# Reshaping a nanobody against a plasmid killer protein

The target was a plasmid maintenance system killer family protein from Enterobacteriaceae, or possibly one domain of it. The site centred on its N-terminal stretch and the helix that follows.

Target sequence: MIHSFEEKNLEQLFTSGKSQSGLPTDITNSLKRALNELHAAGSEADLIRLKSRNYEKIHHTRLRERERAGDMSSIRVSSKYRLLFTWANGGANRVKLTAHAHA

Starting nanobody: QVQLVESGGGLVQAGGSLRLSCAVSGRSASDYPMGWFRQAPGKEREFVAGISYSGVLTYVADSAKGRFTISRDNAKNSVYLQMDSLKPEDTALYYCAAEKSGTSNSYTDISGYGYWGQGTQVTVSS

The predicted pose of the binder on its target:
Amino acid sequence: MIHSFEEKNLEQLFTSGKSQSGLPTDITNSLKRALNELHAAGSEADLIRLKSRNYEKIHHTRLRERERAGDMSSIRVSSKYRLLFTWANGGANRVKLTAHAHA
Amino acid sequence: QVQLVESGGGLVQAGGSLRLSCAVSGRSASDYPMGWFRQAPGKEREFVAGISYSGVLTYVADSAKGRFTISRDNAKNSVYLQMDSLKPEDTALYYCAAEKSGTSNSYTDISGYGYWGQGTQVTVSS
């Protein structure tokens, strides 16, 4: 389940179901579905079983986020976007949307 | 720039109730996930409860689960901790805290909180 969001607008999308300023509008439905699947997960094994979500541990993000404790994980939203989070205490923490290609 | 001021502490008998308030000023409370922490004499400061930006997501430490409720009223720029069925082991200095954008992996992680109040004392007599 989702425990917390990194960003206010992502929480507002999750709670309202409506597109939010600062989020890509072309992925609103895919993003909502990914958030709902993340919230429904009781374990990381549940996320791994969602093959289309391409669950990954983020080695590169961990180096850039070396001030954060613990492992980072991600699931795919679209070809351009992923959800990043830390799995702790039985849920996804500090969930944020990130671009897959940061160029 | 953001200031947090706790109130509502006091002396209460075991089994009683208190409601703590945290007034946020200088910035909108809705811009911060918020938490309550407590510190008993001779112990480390520990997480009590946390609340998301809108208040939709809440988390309460196991020691307080079923007894304490965190809430927020962003229109009043305030966060609350309702404490019911109080026990002597709940005696502590209670702090309101705001998450700073950054490096913590969990809302229970004290290192993720960058803004703190001065605390309000809660004393529960047997």
């Amino acid at each position: 389940m989702i425990h917390s969001f990194e960003e206010k607008n992502l929480e507002q999308l999750f709670t309202s179901g409506k597109s939010q300023s600062g989020l890509p509008t072309d992925i609103t439905n895919s993003l909502k579905r990914a958030l709902n699947e993340l919230h429904a997960a009781g374990s990381e094994a549940d996320l791994i079983r969602l093959k289309s979500r391409n669950y990954e541990k983020i080695h590169h993000t961990r180096l850039r986020e070396r001030e954060r404790a613990g492992d980072m994980s991600s699931i795919r939203v679209s070809s351009k976007y992923r959800l990043l989070f830390t799995w702790a205490n039985g849920g996804a923490n500090r969930v944020k949307l990130t671009a897959h290609a940061h160029a | 720039q953001v200031q947090l001021v706790e109130s509502g502490g006091g002396l209460v008998q075991a089994g009683g109730s208190l409601r703590l308030s945290c007034a946020v000023s200088g910035r909108s409370a809705s811009d911060y996930p918020m938490g309550w922490f407590r510190q008993a004499p001779g112990k480390e400061r520990e997480f009590v409860a946390g609340i998301s930006y809108s208040g939709v997501l809440t988390y309460v430490a196991d020691s307080a689960k079923g007894r304490f409720t965190i809430s927020r009223d962003n229109a009043k720029n305030s966060v609350y901790l309702q404490m019911d069925s109080l026990k002597p082991e709940d005696t502590a200095l209670y702090y309101c805290a705001a998450e700073k954008s950054g490096t913590s992996n969990s809302y229970t992680d004290i290192s993720g909180y960058g803004y703190w109040g001065q605390g309000t004392q809660v004393t529960v007599s047997s």

Every structure and binding effect described here was computed, not measured. Residues are numbered sequentially along each chain, with no antibody numbering scheme.

At the start, the nanobody's CDR1 held target Lys8 through Ser30 and Asp31. In CDR2, Ser52 and Ser54 hydrogen-bonded to target Glu11, while Tyr53 and Leu57 packed nearby. CDR3 reached target His3, Arg94 and the Glu67–Ala69 stretch. Each mutant was built on and compared with the baseline, the best design up to that point. Substitutions always refer to the nanobody.

## 1. p.Gly55Tyr/p.Thr103Ile/p.Ser104Thr

This mutant's predicted affinity fell sharply, and it had no reliable pose. In the baseline, CDR2's Gly55 grazed target Glu11, while in CDR3 Thr103 rested on target Glu67 and the Ser104 backbone hydrogen-bonded to target Arg94. All three side chains grew, so crowding was plausible, but none could be singled out.

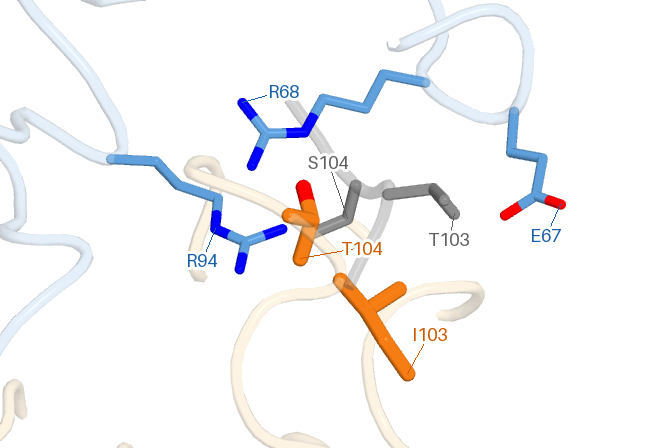
p.Thr103Ile/p.Ser104Thr laid onto the earlier pose near target Glu67, Arg68 and Arg94, with old side chains gray, new ones orange and target residues blue. Dashes in these pictures mark polar contacts in a single prediction; the text goes by what most predictions agree on, which may be fewer bonds.

## 2. p.Asn105Arg

This CDR3 substitution was predicted to be helpful and became the baseline. Asn105 had packed against target Arg68, Ala69 and Thr86 and hydrogen-bonded to the Ala69 backbone. The longer, positively charged arginine kept only the Thr86 contact, so its contacts did not account for the gain.

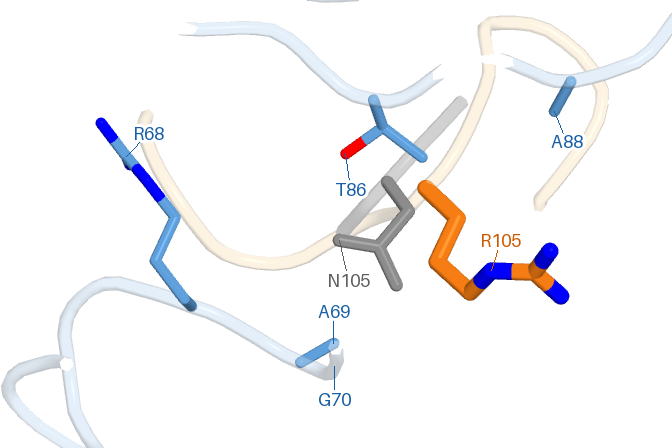
p.Asn105Arg with target Arg68, Ala69 and Thr86.

## 3. p.Leu57Thr

Predicted affinity fell steeply with threonine at this CDR2 position, and the complex could not be modelled with confidence. Leu57 had rested on target Phe5. A shorter, more polar side chain probably covered that aromatic ring poorly.

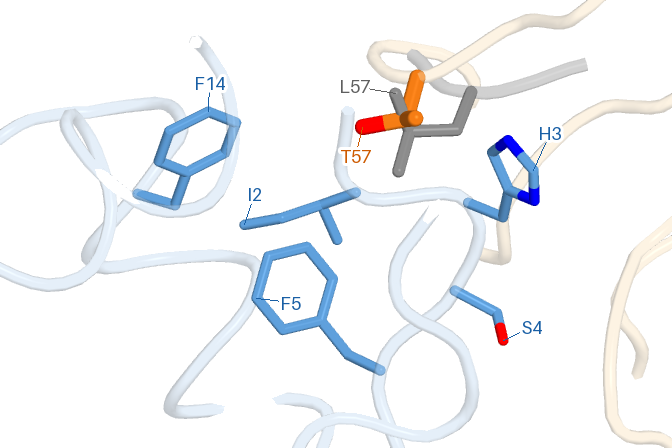
p.Leu57Thr with target Ile2, Phe5 and Phe14.

## 4. p.Tyr53Trp

Enlarging this CDR2 ring was predicted to be harmful. Tyr53 had lain along target Glu6, Glu7, Lys8 and Glu11, hydrogen-bonding to the Glu6 backbone and, through its own backbone, to Glu11. Tryptophan packed on Phe5 in place of Glu6 and made neither bond. Nanobody Ser30 and Ser106 also lost their bonds to target Lys8 and Asn89, so lost polar contacts may have outweighed the larger ring.

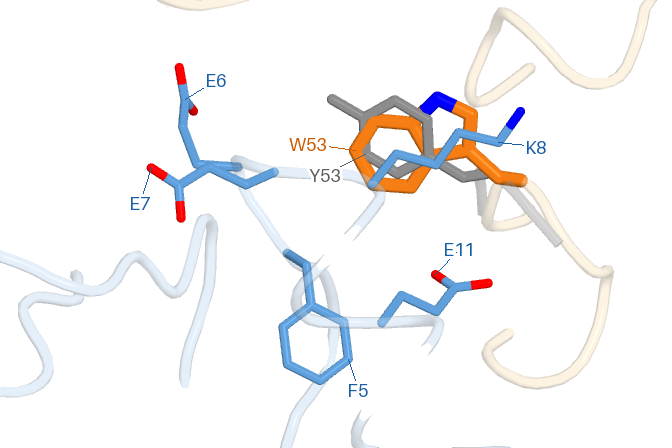
p.Tyr53Trp with target Phe5, Glu6, Lys8 and Glu11.

## 5. p.Leu57Phe

Phenylalanine was predicted to be harmless, performing about as well as leucine, and was not kept. It preserved the contact with target Phe5 and also reached Glu11 and Phe14. The aromatic patch seemed to accept a ring, although broader contact brought no clear gain.

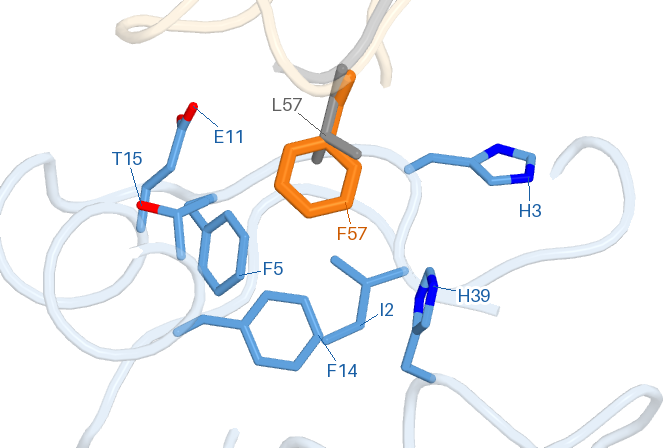
p.Leu57Phe with target Phe5, Glu11 and Phe14.

## 6. p.Ser104Asp

Aspartate in CDR3 caused a large fall in predicted affinity and left no dependable pose. In this baseline, Ser104 only brushed target Arg94. The new negative charge may have been repelled by target Glu6 and Glu67, despite the arginines nearby.

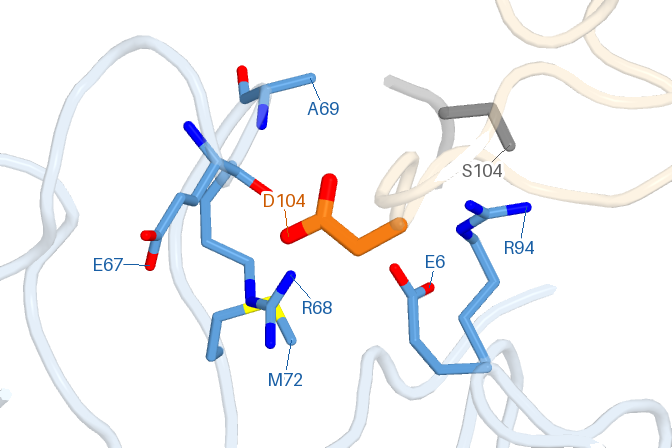
p.Ser104Asp laid onto the earlier pose near target Glu6, Glu67, Arg68 and Arg94.

## 7. p.Ser52Thr/p.Tyr59Gln/p.Ser106His

Together, these substitutions were predicted to be harmful. In CDR2, Thr52 kept the hydrogen bond to target Glu11 and added packing on Ser4, while Gln59 still touched target His3 but lost tyrosine's bond to its backbone. In CDR3, Ser106 had bonded to target Asn89 and packed on Asn93; histidine merely skimmed them. Either lost bond could have contributed.

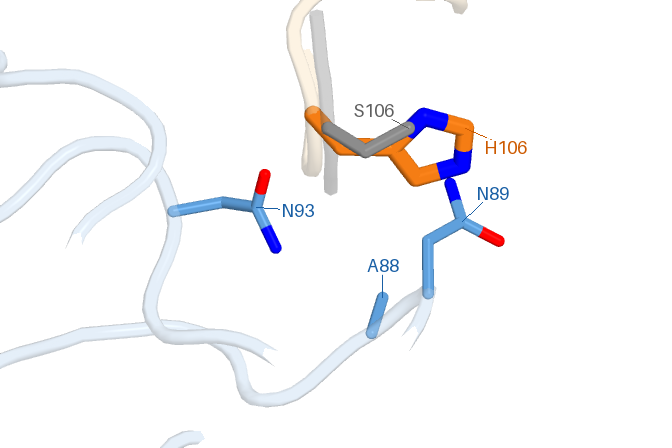
p.Ser106His with target Ala88, Asn89 and Asn93.

## 8. p.Asp31Thr/p.Leu57Val/p.Tyr107Phe

Predicted affinity fell a long way, and no trustworthy pose emerged. Thr31 lacked the charge for CDR1's salt bridge to target Lys8, Val57 offered less reach toward target Phe5, and Phe107 removed a hydroxyl from the CDR3 ring resting on target His3. Their separate costs could not be told apart.

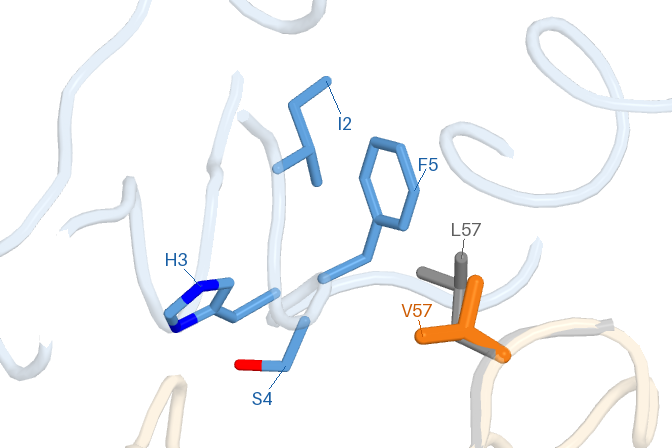
p.Leu57Val laid onto the earlier pose near target Ile2, His3 and Phe5.

## 9. p.Tyr107Phe

On its own, this substitution was predicted to be harmful, though less so than the preceding triple mutant. The ring stayed on target His3 and also met Ser4, while nanobody Ser106 lost its bond to target Asn89. The position may have preferred a side chain with a polar group.

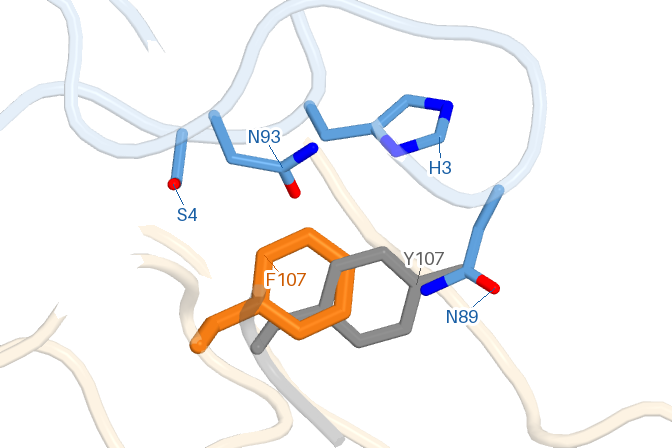
p.Tyr107Phe with target His3, Ser4 and Asn89.

## 10. p.Tyr107Asn

Asparagine left predicted affinity essentially unchanged, and the baseline stayed. It touched target Ser4 instead of His3, and nanobody Tyr59 gained contact with target Asn89. The Ser106–Asn89 bond vanished here too, so that loss alone could hardly explain phenylalanine's result. Polarity seemed to matter more than a ring.

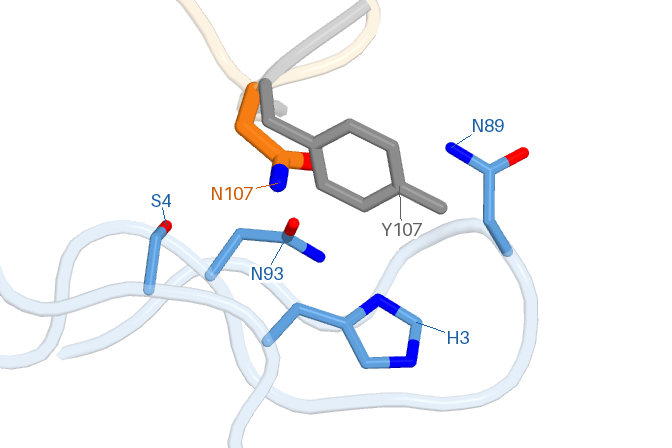
p.Tyr107Asn with target His3, Ser4 and Asn89.

## 11. p.Ser52Asn

This CDR2 substitution was predicted to be very harmful, and the pose became uncertain. Ser52 had hydrogen-bonded to target Glu11, as threonine also could. Asparagine can donate hydrogen bonds too, but its longer amide probably did not fit where a compact hydroxyl had.

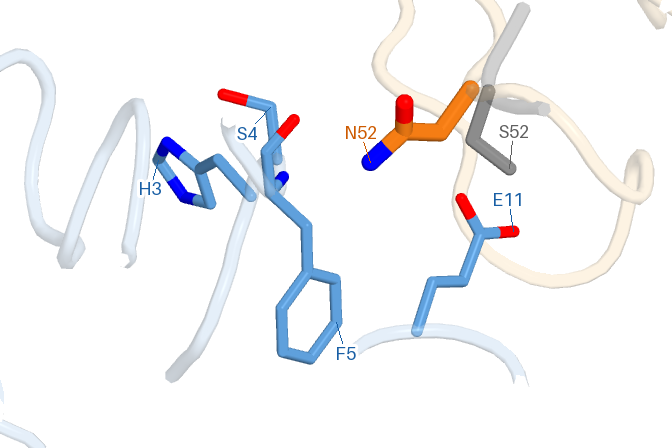
p.Ser52Asn with target Ser4, Phe5 and Glu11.

## 12. p.Tyr53His/p.Gly102Trp/p.Arg105His

The combination brought a steep fall in predicted affinity, with no credible placement on the target. His53 shortened the ring lying along target Glu6 to Glu11. Trp102 added bulk to a CDR3 glycine whose backbone bonded to target Glu6, and His105 replaced the arginine on target Thr86. Any of these might have been responsible.

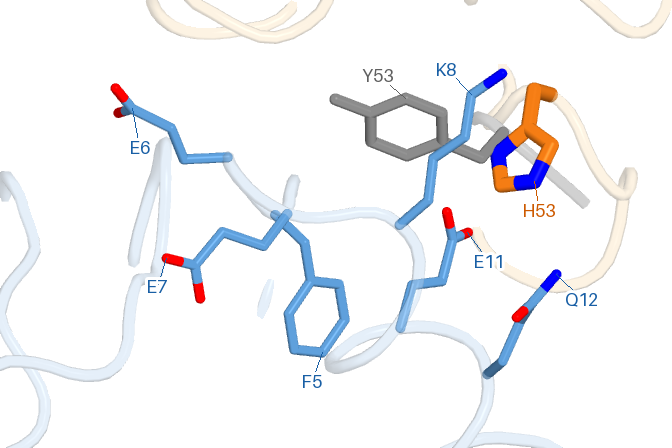
p.Tyr53His with target Glu6, Glu7, Lys8 and Glu11.

## 13. p.Tyr53Trp/p.Leu57Phe/p.Ser104Val

Predicted affinity rose, and this mutant became the baseline. The pose shifted. Trp53 packed on target Glu6, Glu7, Lys8 and Glu11 without tyrosine's hydrogen bonds, and Phe57 spread from target Phe5 onto Ile2, His3, Glu11 and Phe14. Where Ser104 had grazed target Arg94, Val104 formed a backbone-to-backbone hydrogen bond with target Glu6.

Nanobody Ser30 and Gly102 lost their bonds to target Lys8 and Glu6. Nanobody Glu99 lost a salt bridge to target Arg94, and Arg105 now lay against that like charge. Since Trp53 alone had been harmful and Phe57 neutral, their value may have depended on context. Val104 was not tried alone, so the credit belonged to the set.

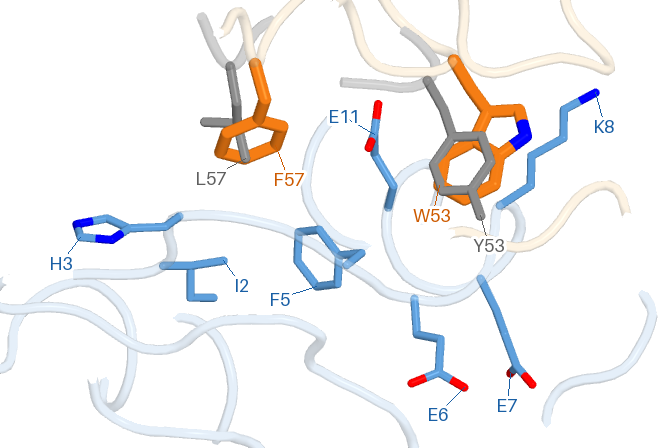
p.Tyr53Trp/p.Leu57Phe with target Ile2, His3, Phe5, Glu6, Lys8 and Glu11.

## 14. p.Phe57Trp

A larger ring here was predicted to be severely harmful, and no convincing pose remained. Phe57 had fitted against target Ile2, His3, Phe5, Glu11 and Phe14. Given the earlier results, this spot appeared to have a size window: leucine and phenylalanine fitted, threonine was too small or polar, and tryptophan was too bulky.

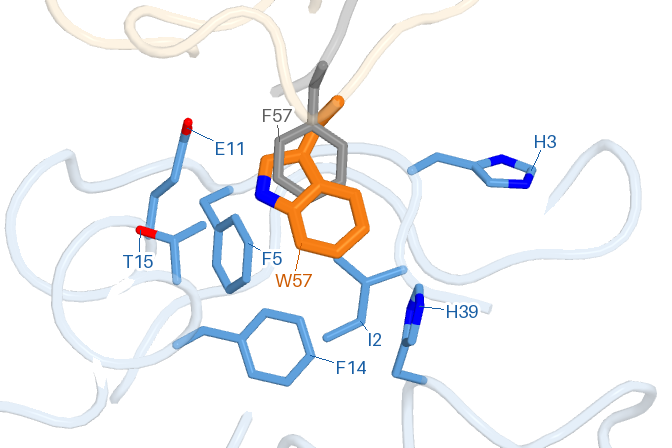
p.Phe57Trp with target Ile2, Phe5 and Phe14.

## 15. p.Val104Gly

Removing this side chain made predicted affinity fall sharply. The backbone bond to target Glu6 faded to a glancing contact, and nanobody Arg105 moved off target Arg94. Glycine has the same backbone bonding groups but is far more flexible, so valine may have held CDR3 in a shape that allowed the bond.

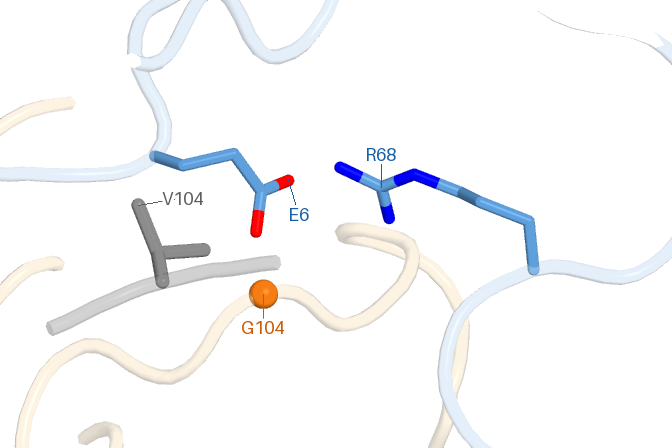
p.Val104Gly near target Glu6 and Arg68, with the old binder laid onto the new pose.

## 16. p.Ser54Trp

Tryptophan at this CDR2 position was predicted to be highly harmful. Ser54 had bonded to target Glu11 through both backbone and side chain. Trp54 kept the backbone bond and packed on target Lys8, Glu11 and Gln12, but nanobody Phe57 lost contact with target Glu11 and Phe14. The added surface apparently could not make up for the missing hydroxyl and the disturbed neighbour.

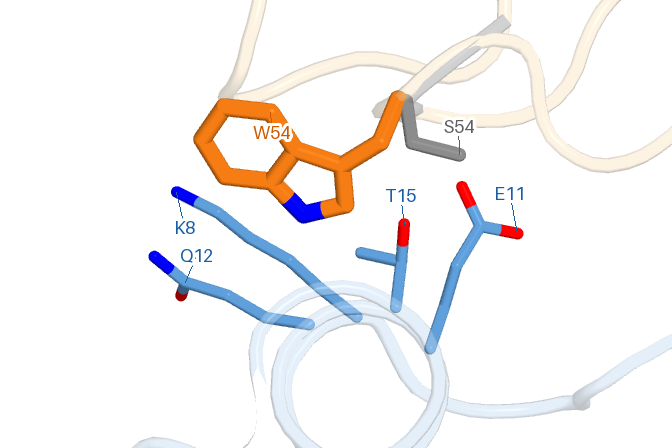
p.Ser54Trp with target Lys8, Glu11 and Gln12.

## 17. p.Val56Leu

Predicted affinity fell with this longer CDR2 side chain. Val56 had rested on target Thr15, and leucine also reached Glu11 and Phe14. Meanwhile, nanobody Phe57 lost Phe14 and touched target Ser4, suggesting that the two side chains competed for the same surface.

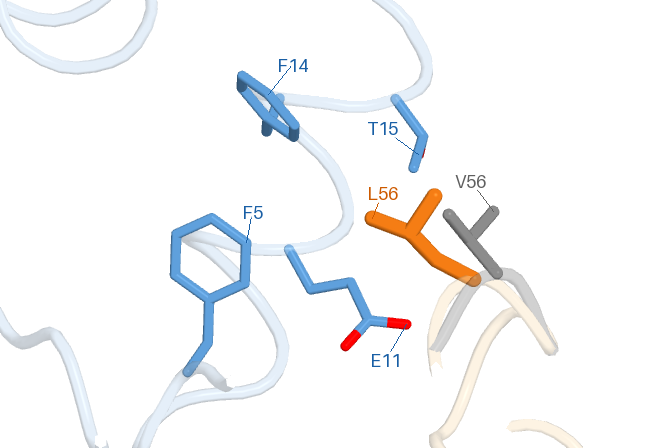
p.Val56Leu with target Glu11, Phe14 and Thr15.

## 18. p.Glu99Leu

This CDR3 substitution was predicted to be helpful and was carried forward. Glu99 no longer had a steady target contact in this pose, and leucine made none either. Nanobody Arg105 stopped packing on target Arg94, but that had also happened in harmful mutants. The contacts left the gain unexplained; removing an idle negative charge may have helped indirectly.

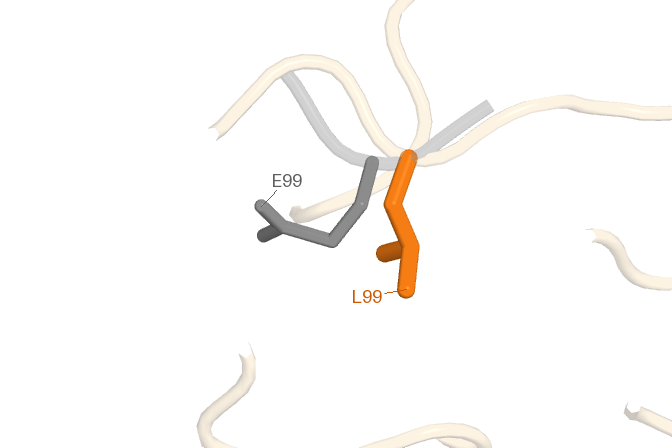
p.Glu99Leu, with no target residue close enough to be drawn.

## 19. p.Gly55Leu

Leucine here produced a large fall in predicted affinity, and the baseline stood. Gly55 had grazed target Glu11, whereas leucine found no lasting contact, and nanobody Trp53 lost its packing on Glu11. CDR2 may have needed a backbone shape that glycine adopts most easily, which would also fit the poor result of the mutant containing Tyr55.

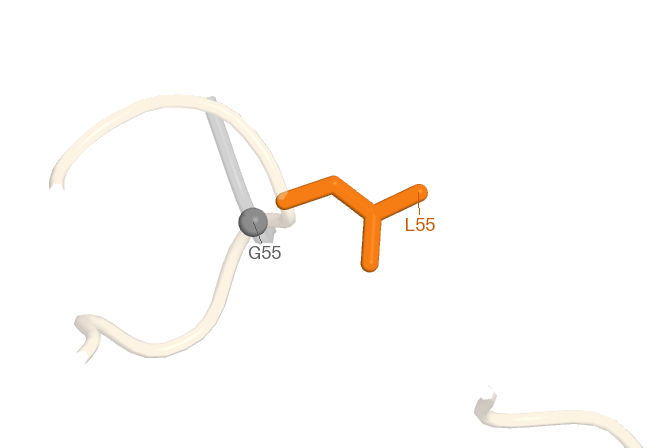
p.Gly55Leu, with no target residue near enough to show.

## The resulting design

The best design carried p.Tyr53Trp/p.Leu57Phe/p.Glu99Leu/p.Ser104Val/p.Asn105Arg. Its predicted affinity was far above that of the starting nanobody, and its interface was modelled with confidence.

Final nanobody: QVQLVESGGGLVQAGGSLRLSCAVSGRSASDYPMGWFRQAPGKEREFVAGISWSGVFTYVADSAKGRFTISRDNAKNSVYLQMDSLKPEDTALYYCAALKSGTVRSYTDISGYGYWGQGTQVTVSS

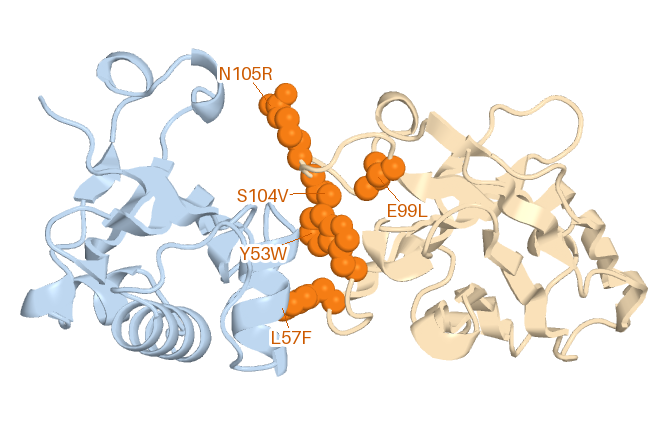
The whole final complex, with the target pale blue, the nanobody pale orange and side chains that differ from the start as orange spheres.

## What the predictions favored

CDR2 carried most of the interface. The predictions favored small hydroxyl side chains at nanobody positions 52 and 54 to bond with target Glu11, glycine at 55, and a compact valine at 56 against target Thr15. Position 57 suited leucine or phenylalanine on the hydrophobic patch around target Phe5. Position 53 suited a large aromatic along target Glu6 to Glu11, with tryptophan favored only alongside Phe57 and Val104.

Around this core, the best design kept Ser30 and Asp31 on target Lys8, and Tyr59 bonded to the target His3 backbone. In CDR3, the predictions favored valine at 104, with its backbone paired to target Glu6, and a polar group at 107. Leu99 and Arg105 were also preferred, for reasons their contacts did not reveal.

The substitutions to avoid were larger side chains at 52 and 54 to 56, threonine or tryptophan at 57, aspartate or glycine at 104, and phenylalanine at 107. Extra contact was a poor guide to predicted affinity, especially when it disturbed the fit around target Glu11 and Phe14.